# Side-chain swaps in a nanobody designed against YjjG

The target was the bacterial pyrimidine 5'-nucleotidase YjjG.

Target sequence: MKTYRAILFDLFDTVVDFHAERLPQVRIGEQTLFSTSGVVYDVLREYAPHIAFDAFYDAFRESWRQIEARRKAELREYPSPVRFRRLLELLQLEALPEDVVERLVRAHMETWARGADLPEENRRLLVRARERFRLGLVSNFDHPPTARRILRDFGIHDLFETIVISAEVPWRKPHREIFFRALAPLGVSPREVLFVGDTFEADILGAKSIGMDAAWLNRRGEEVPDDGVDPDYVISRLDELAVVLGL

Starting nanobody, numbered sequentially along the chain: DVQLVESGGGLVQAGGSLRLSCAASGFTVSSARMYWGRQAPGKGREWVSGIYYNGGSTAYASSVKGRFTISRDNAKNTLYLQMNNLKPEDTALYYCAKEDSDSSGEFKDFFLLYWGQGTQVTVSS

In silico complex, binder last:
Amino acid sequence: MKTYRAILFDLFDTVVDFHAERLPQVRIGEQTLFSTSGVVYDVLREYAPHIAFDAFYDAFRESWRQIEARRKAELREYPSPVRFRRLLELLQLEALPEDVVERLVRAHMETWARGADLPEENRRLLVRARERFRLGLVSNFDHPPTARRILRDFGIHDLFETIVISAEVPWRKPHREIFFRALAPLGVSPREVLFVGDTFEADILGAKSIGMDAAWLNRRGEEVPDDGVDPDYVISRLDELAVVLGL
Amino acid sequence: DVQLVESGGGLVQAGGSLRLSCAASGFTVSSARMYWGRQAPGKGREWVSGIYYNGGSTAYASSVKGRFTISRDNAKNTLYLQMNNLKPEDTALYYCAKEDSDSSGEFKDFFLLYWGQGTQVTVSS
Repeated sequence: MKTYRAILFDLFDTVVDFHAERLPQVRIGEQTLFSTSGVVYDVLREYAPHIAFDAFYDAFRESWRQIEARRKAELREYPSPVRFRRLLELLQLEALPEDVVERLVRAHMETWARGADLPEENRRLLVRARERFRLGLVSNFDHPPTARRILRDFGIHDLFETIVISAEVPWRKPHREIFFRALAPLGVSPREVLFVGDTFEADILGAKSIGMDAAWLNRRGEEVPDDGVDPDYVISRLDELAVVLGL
Repeated sequence: DVQLVESGGGLVQAGGSLRLSCAASGFTVSSARMYWGRQAPGKGREWVSGIYYNGGSTAYASSVKGRFTISRDNAKNTLYLQMNNLKPEDTALYYCAKEDSDSSGEFKDFFLLYWGQGTQVTVSS
């Protein structure tokens, strides 16, 4: 039986679920969207009342698309203010001071965080696992203060001996550097670690590439990608990890 | 090719029950977040309930919590809404919806929901 010293977890949609329906609704044509865009727009209008919501929304989407394309191409995280500076550039508002960017980021992140939920079974699993294993988090996320606040608000921050967030690294999963940043404080080799995550490329391929075992949280019931790499375990709910770990 | 077809609506007395069905094609219901929404006469669309991916949690609007139950049958590729203890305020055109967002990445704005045609529920007092 394989014995681990540490368990590393992905954060969002692995430990903490995201519920879009908790976000405000915004109407674009005949479509209803769950989005932070309306709240962000209300802040922006204090400085630029001439911008119509449709024009704002197009820039809101395009700024995210452009930054996400760079994240994927470079495996590099760009902090949330970078996306919102790009938003202002697209609206020809780049002359606005940095404290406006900070207000937009705060409005977005405080609203986005409303979607976070910690299933009680996930909390119980983490508490049980902490009794036998050292725990860590590895998250691709562009606003570390929000991630840490969510962990504190749910009372699980101190369960994790190390919390590595890509915006502070600044490499993102599956880049090997972010995994080694998580391993170093734990003083373990990759062979002693199980990585648990929901995103096959970032979490599973990433973890396997440096010699960790990987448990794929296959919440969507997808087929294993044909990448020549198999996860060591496949689970559909996080609490199934109790069987894997003998808890 | 995504298609959502709601059925099971009708006229019911207050206190009664109905079960709505949403037959899905062009995707697997277990691989997407699925929702029920409704639109009462003269009002905008309102979110009613959601069900997360395969084996995931459910959520309900406060106005229906404890009375409505969302579920799915993956073998039939069908989403359900069991509505109990119906009230006149529940009178609406009910839609099922599929999340239409990029599932990659740990951070995202939720964008488009793909809605079906709807099924009418009328609750008489």

All structures and outcomes below were predicted by computation and judged at the modelled interface, not measured.

## 1. Y52R

Binder Y52, in CDR2, had no assignable contacts, because the starting nanobody could not be placed reliably on the target. The arginine mutant underperformed in silico, so the starting design remained the parent sequence. The mutant's placement was also uncertain, leaving no contacts to explain the difference.

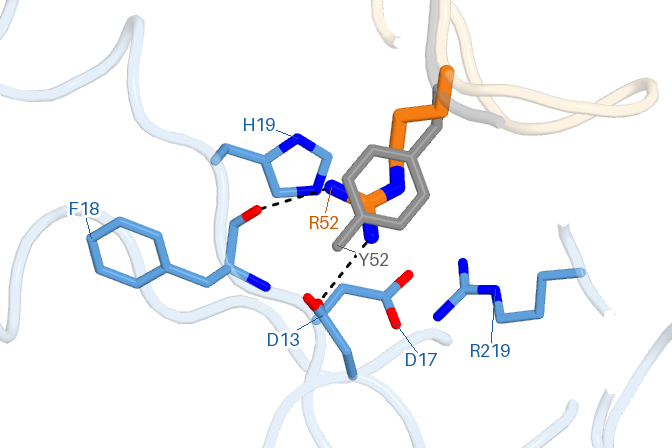
Y52R near target D17, H19 and R219, with the old side chain gray, the new one orange and target residues blue. Each close-up shows one of several predicted models, with close polar atoms joined by dashes; a bond that most other predictions lack is treated as absent in the text.

## 2. Y52F + G105S + F110T

One swap fell in CDR2 and two in CDR3, all at positions without defined partners. Predicted binding was improved, and this mutant became the parent sequence.

Binder F52 lay against target D17, H19 and R219, while binder S105 only grazed target W64 and E68. Binder T110 hydrogen-bonded to target S35 and touched Y57 and R61. Its small hydroxyl side chain may have suited that polar patch, although the three effects could not be separated.

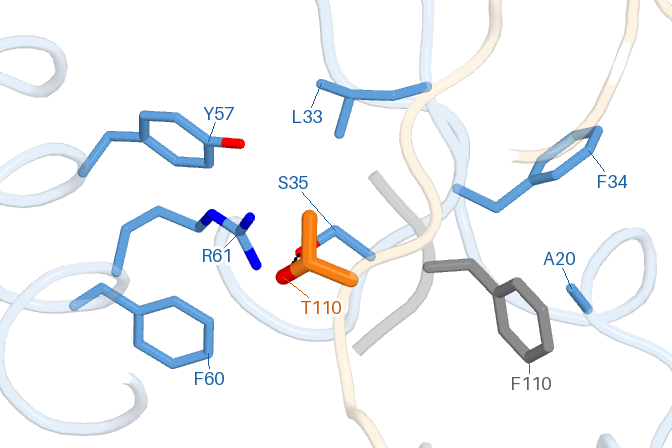
F110T with target L33, S35, Y57 and R61.

## 3. D102E + K108Y + L112E

In the binder's CDR3, D102 had no lasting contact, K108 hydrogen-bonded through its backbone to target W112, and L112 rested on target L33. Computed binding went up, and all three swaps were kept.

Binder Y108 preserved the backbone bond and added contact with target W64. Binder E112 formed a salt bridge with target R61, while E102 stayed unengaged. Aromatic packing and charge pairing were both plausible contributors.

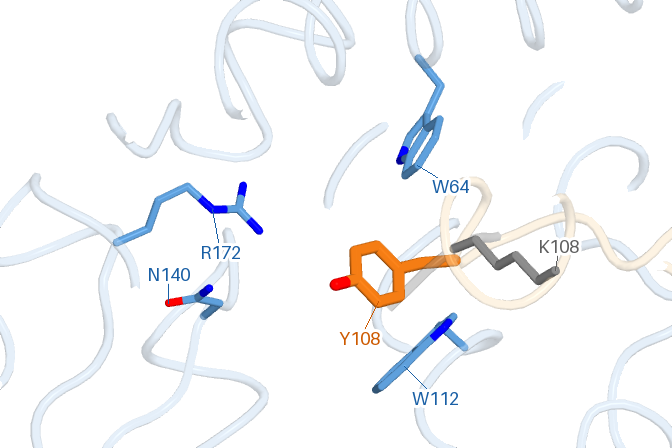
K108Y with target W64 and W112.

## 4. E99M

Binder E99, in CDR3, formed a salt bridge with target R220. Methionine here was predicted to stabilize the complex and was carried forward.

M99 settled against target A20, E21 and F34, and target R220 gained a hydrogen bond from binder Y53. Binder E102 picked up salt bridges with target R61 and R65 as binder E112 lost its own. A flexible nonpolar chain near target F34, together with these rearrangements, apparently outweighed the original ion pair.

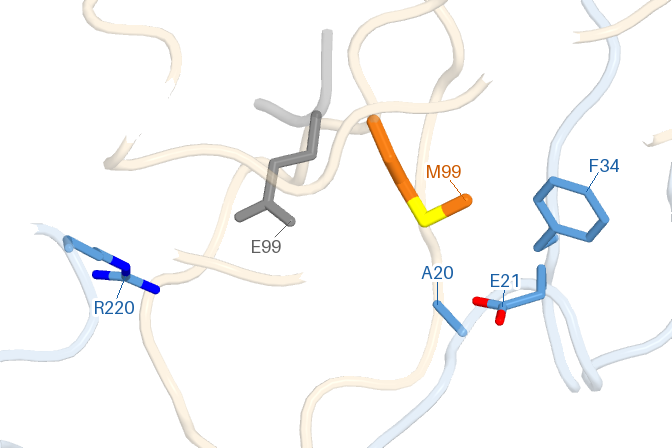
E99M with target A20, E21, F34 and R220.

## 5. Y35F + N54D + D109F

Binder Y35, in CDR1, hydrogen-bonded to target E21, and binder N54 shared a backbone hydrogen bond with target R219. Binder D109 formed a salt bridge with target R83, bonded through its backbone to S35 and T36, and touched F60 and H108. The combination was predicted to impair binding severely and was discarded.

No reliable arrangement of the complex remained. Losing the tyrosine hydroxyl or the charge facing target R83 could each have been costly, but neither was tested alone.

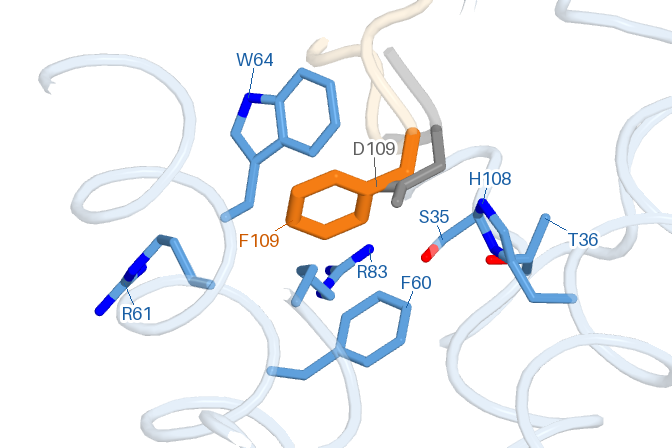
D109F with target S35, T36, F60, R83 and H108.

## 6. F111V

The ring of binder F111, in CDR3, sat among target F18, A20 and L23, and its backbone paired with that of target F34. With valine, computed binding went down sharply, and the parent sequence was retained.

V111 kept the backbone bond and the contact with target A20 but no longer reached F18 or L23. Binder M99 also lost packing. The short, branched side chain probably left this hydrophobic patch underfilled.

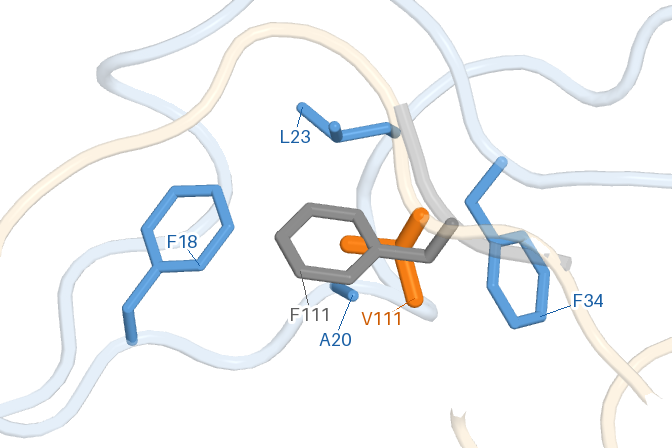
F111V with target F18, A20, L23 and F34.

## 7. Y53F + N54I + G55V + S101N

Binder Y53 and N54 lay along target R219 and R220, with the tyrosine hydrogen-bonded to R220. Binder G55 skimmed target S236 and R237, and binder S101 had no regular partner. This mutant outperformed the parent sequence in silico and replaced it.

F53 stayed against both arginines without the hydrogen bond. I54 kept the backbone bond to target R219 and contacted R219 through G221, V55 reached target R237, and N101 remained free. Broader packing against the arginines' aliphatic stems may explain the gain, which belonged to the set as a whole.

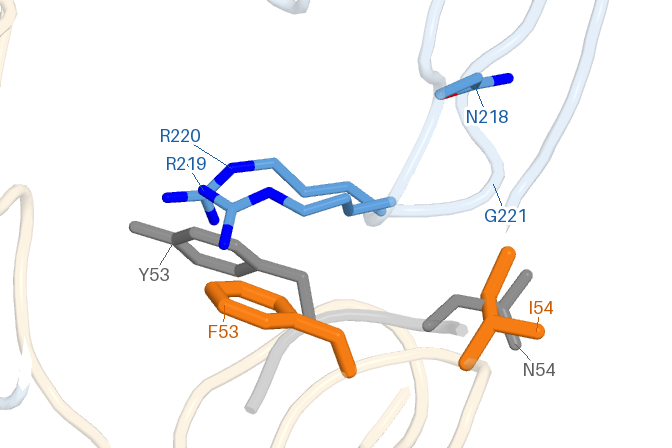
N54I and Y53F with target N218, R219, R220 and G221.

## 8. Y35R

Binder Y35 hydrogen-bonded to target E21 and by now also leaned on target F34. Arginine was predicted to destabilize the complex greatly, so tyrosine stayed.

The mutant could not be positioned with any certainty. Although arginine could in principle pair with a glutamate, this site seemed to need the geometry of a rigid ring ending in a hydroxyl.

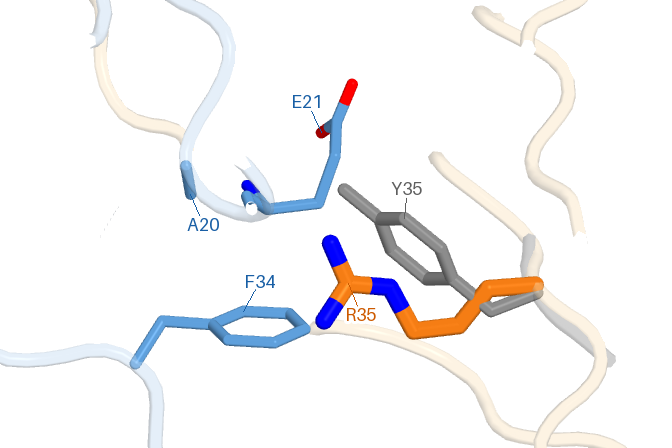
Y35R laid onto the parent sequence's pose, with target A20, E21 and F34.

## 9. V29I + F52R + F53G

Binder V29, in CDR1, made no persistent contact, whereas F52 touched target H19 and F53 covered target R219 and R220. Predicted binding was much reduced, and none of the swaps was adopted.

The model gave no dependable binding mode. Removing two rings and adding positive charge near the target's arginines was a likely cause, although a contribution from V29I could not be excluded.

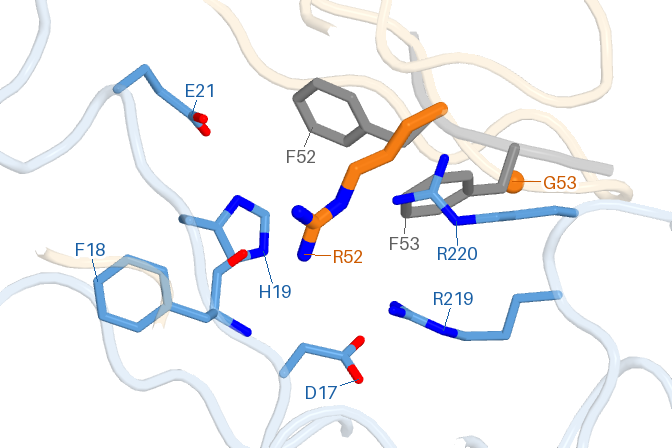
F52R and F53G laid onto the parent sequence's pose, with target H19, R219 and R220.

## 10. F53G + V55G + M99L + Y108F

In the binder's CDR2, F53 met target R219 and R220, and V55 met target R237. In CDR3, M99 touched target A20 and F34, and Y108 touched target W64. The mutant underperformed by a wide margin in silico and was dropped.

G53 only brushed target R219, while G55 and L99 had no stable contacts. F108 preserved the tyrosine's interactions, so lost packing at the other three positions was the likelier explanation.

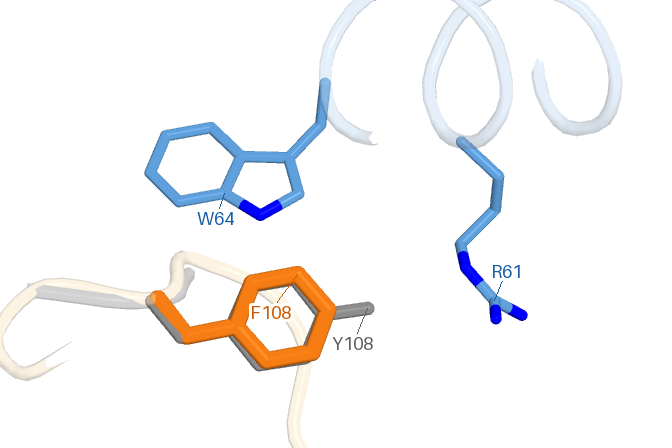
Y108F with target R61 and W64.

## 11. D100L

Binder D100, in CDR3, had no consistent contact with the target. Leucine was predicted to improve binding and entered the parent sequence.

L100 found no partner either. Elsewhere, binder E106 lost a hydrogen bond to target T199, and binder F107 lost contact with target W64. The contacts therefore did not explain the gain, though an effect on loop shape was possible.

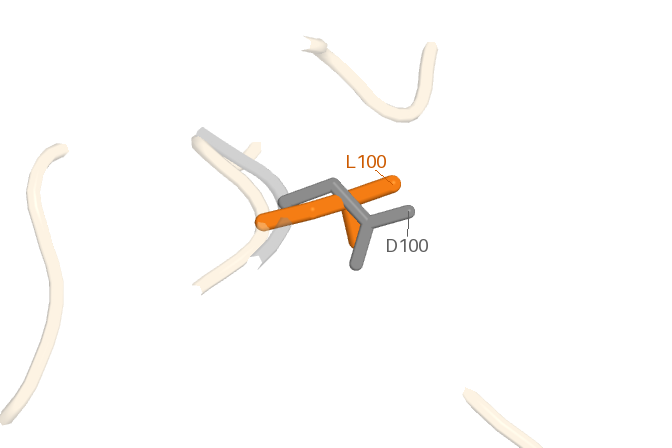
D100L, with no target residue close enough to be drawn.

## 12. Y35R + E102D

Binder Y35 still engaged target E21 and F34, while binder E102 had no steady partner at this stage. Computed binding went down steeply, and the parent sequence stood.

The complex had no trustworthy pose. Since Y35R alone had done the same in mutant 8, it was probably sufficient here, and little could be learned about E102D.

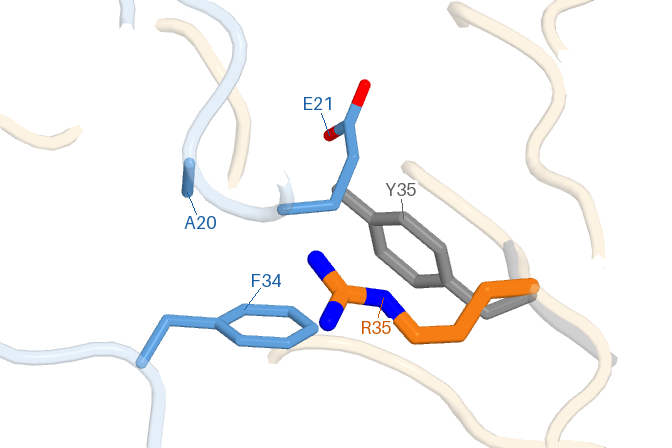
Y35R superimposed on the parent sequence's pose, beside target A20, E21 and F34.

## 13. F111M

Binder F111 was nestled among target F18, A20, L23 and F34. The swap was predicted to impair binding heavily and was not kept.

M111 held the backbone bond and most of the packing but lost target L23. Elsewhere, binder W47 lost its backbone bond to target Q25. As with valine, hydrophobicity alone seemed insufficient, suggesting a need for the breadth and rigidity of a ring.

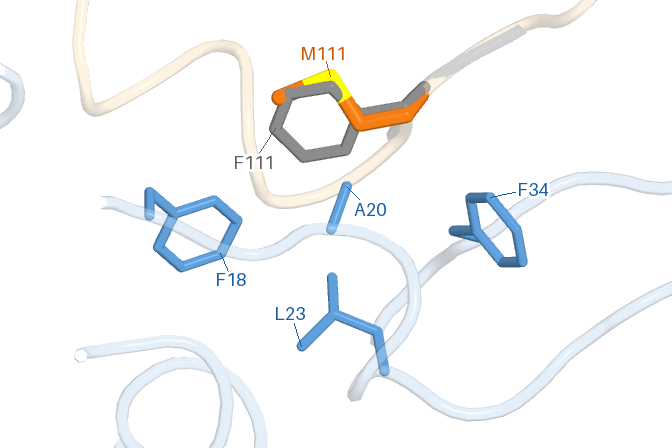
F111M with target F18, A20, L23 and F34.

## 14. S103G + F107Q

Binder S103 had no lasting contact, whereas binder F107 touched target R71, W112, N140, F141 and D142. Predicted binding was improved, and both swaps were carried forward.

Q107 gave up that packing and made a backbone hydrogen bond to target W64, while G103 stayed free. The backbones of binder N101 and E102 now bonded to target R220, and binder S104 bonded to target T199. The loop may have relaxed into a better hydrogen-bonding shape, though neither swap could be credited alone.

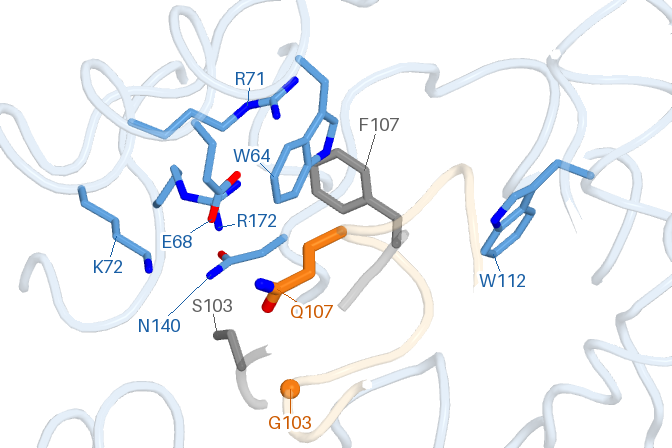
F107Q and S103G with target W64, R71, W112 and N140.

## 15. D109N + F111Y

Binder D109 formed salt bridges with target R61 and R83, and binder F111 occupied the patch around target F18 and L23. Together the swaps were predicted to destabilize the complex strongly, and both were rejected.

N109 kept its backbone bonds but exchanged the salt bridges for a hydrogen bond to target R83. Y111 retained the phenylalanine's contacts. Loss of charge was a plausible cause, as was placing a hydroxyl in nonpolar surroundings.

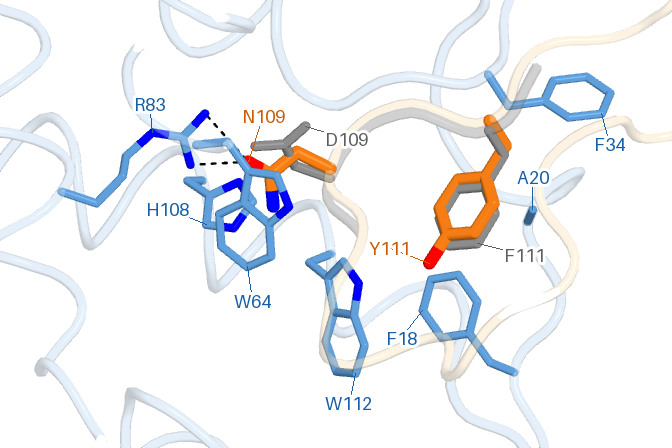
D109N and F111Y with target F18, F34, W64 and R83.

## 16. F53E

Binder F53 rested across target R219 and R220. The glutamate mutant fell far short of the parent sequence in silico, so phenylalanine remained.

E53 formed salt bridges with both arginines, but its packing against target R219 disappeared, as did that of binder S31 against target R220 and binder M99 against target F34. The new ion pairs probably could not repay the lost packing and the cost of desolvating a carboxylate.

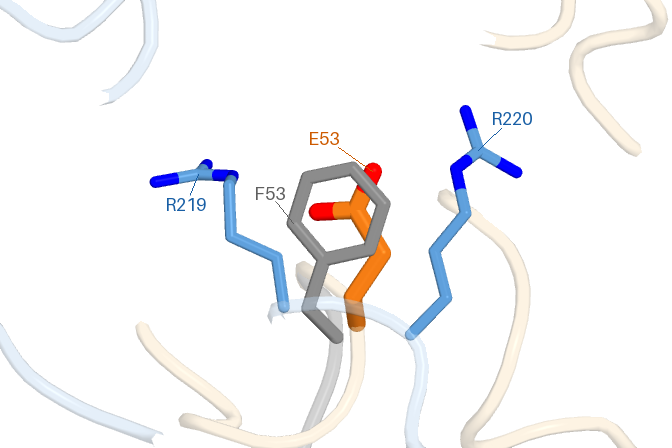
F53E with target R219 and R220.

## 17. Y35S + V55W + E106Y + Q107L

Binder Y35 engaged target E21 and F34, and V55 touched target R237. Binder E106 lay against target F12, W112 and F141, close to the like charges of D10 and D13, while binder Q107 bonded through its backbone to target W64. Predicted binding was greatly reduced, and the swaps were set aside.

S35 lost contact with the target, and binder W47 lost hydrogen bonds to target E21 and Q25. W55 still met target R237, Y106 hydrogen-bonded to target D13 and D198, and L107 added contacts with target R71, F141 and D142. Damage around binder position 35 may have outweighed these additions, but it was not isolated.

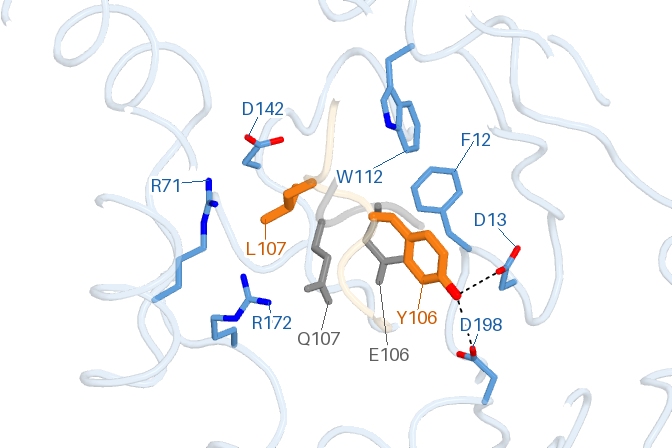
E106Y and Q107L with target F12, D13, R71, W112 and D198.

## The resulting design

Mutant 14 was the best overall, with a confidently modelled interface and far better predicted binding than the start. It carried Y52F + Y53F + N54I + G55V in CDR2 and E99M + D100L + S101N + D102E + S103G + G105S + F107Q + K108Y + F110T + L112E in CDR3.

Final sequence: DVQLVESGGGLVQAGGSLRLSCAASGFTVSSARMYWGRQAPGKGREWVSGIFFIVGSTAYASSVKGRFTISRDNAKNTLYLQMNNLKPEDTALYYCAKMLNEGSSEQYDTFELYWGQGTQVTVSS

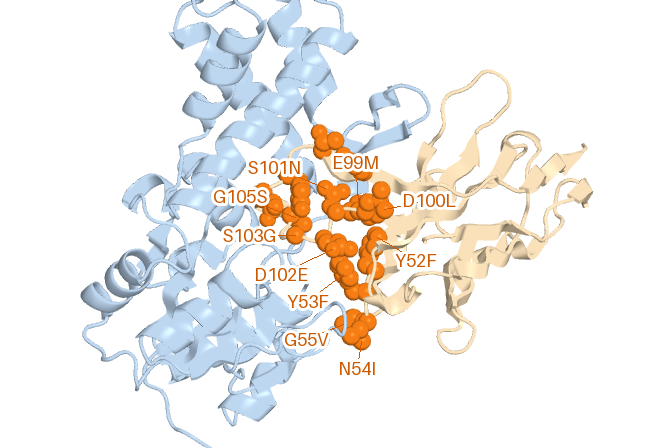
The whole final complex, with the target pale blue, the binder pale orange and side chains that differ from the start shown as orange spheres.

## What the predictions favored

The predictions favored a CDR3 whose backbone at positions 109 and 111 hydrogen-bonded along target F34 to T36. Binder position 111 did best with phenylalanine against target F18, A20, L23 and F34, and position 99 with methionine beside target F34. Leucine was preferred to aspartate at 100, for reasons the contacts did not reveal. Evidence from combined swaps also supported aspartate at 109 facing target R61 and R83, threonine at 110 near target S35, and an aromatic ring at 108 against target W64.

Outside CDR3, the models favored tyrosine at binder position 35, bonded to target E21, and a nonpolar CDR2, with rings at 52 and 53 and branched side chains at 54 and 55 against target H19, R219, R220 and R237.

The swaps to avoid, on this evidence, were replacements of binder Y35, D109 or F111, arginine at 52, and glycine or glutamate at 53, although several were tested only in combination. In particular, trading the ring at 35 or 53 for a seemingly complementary charge sharply reduced predicted binding.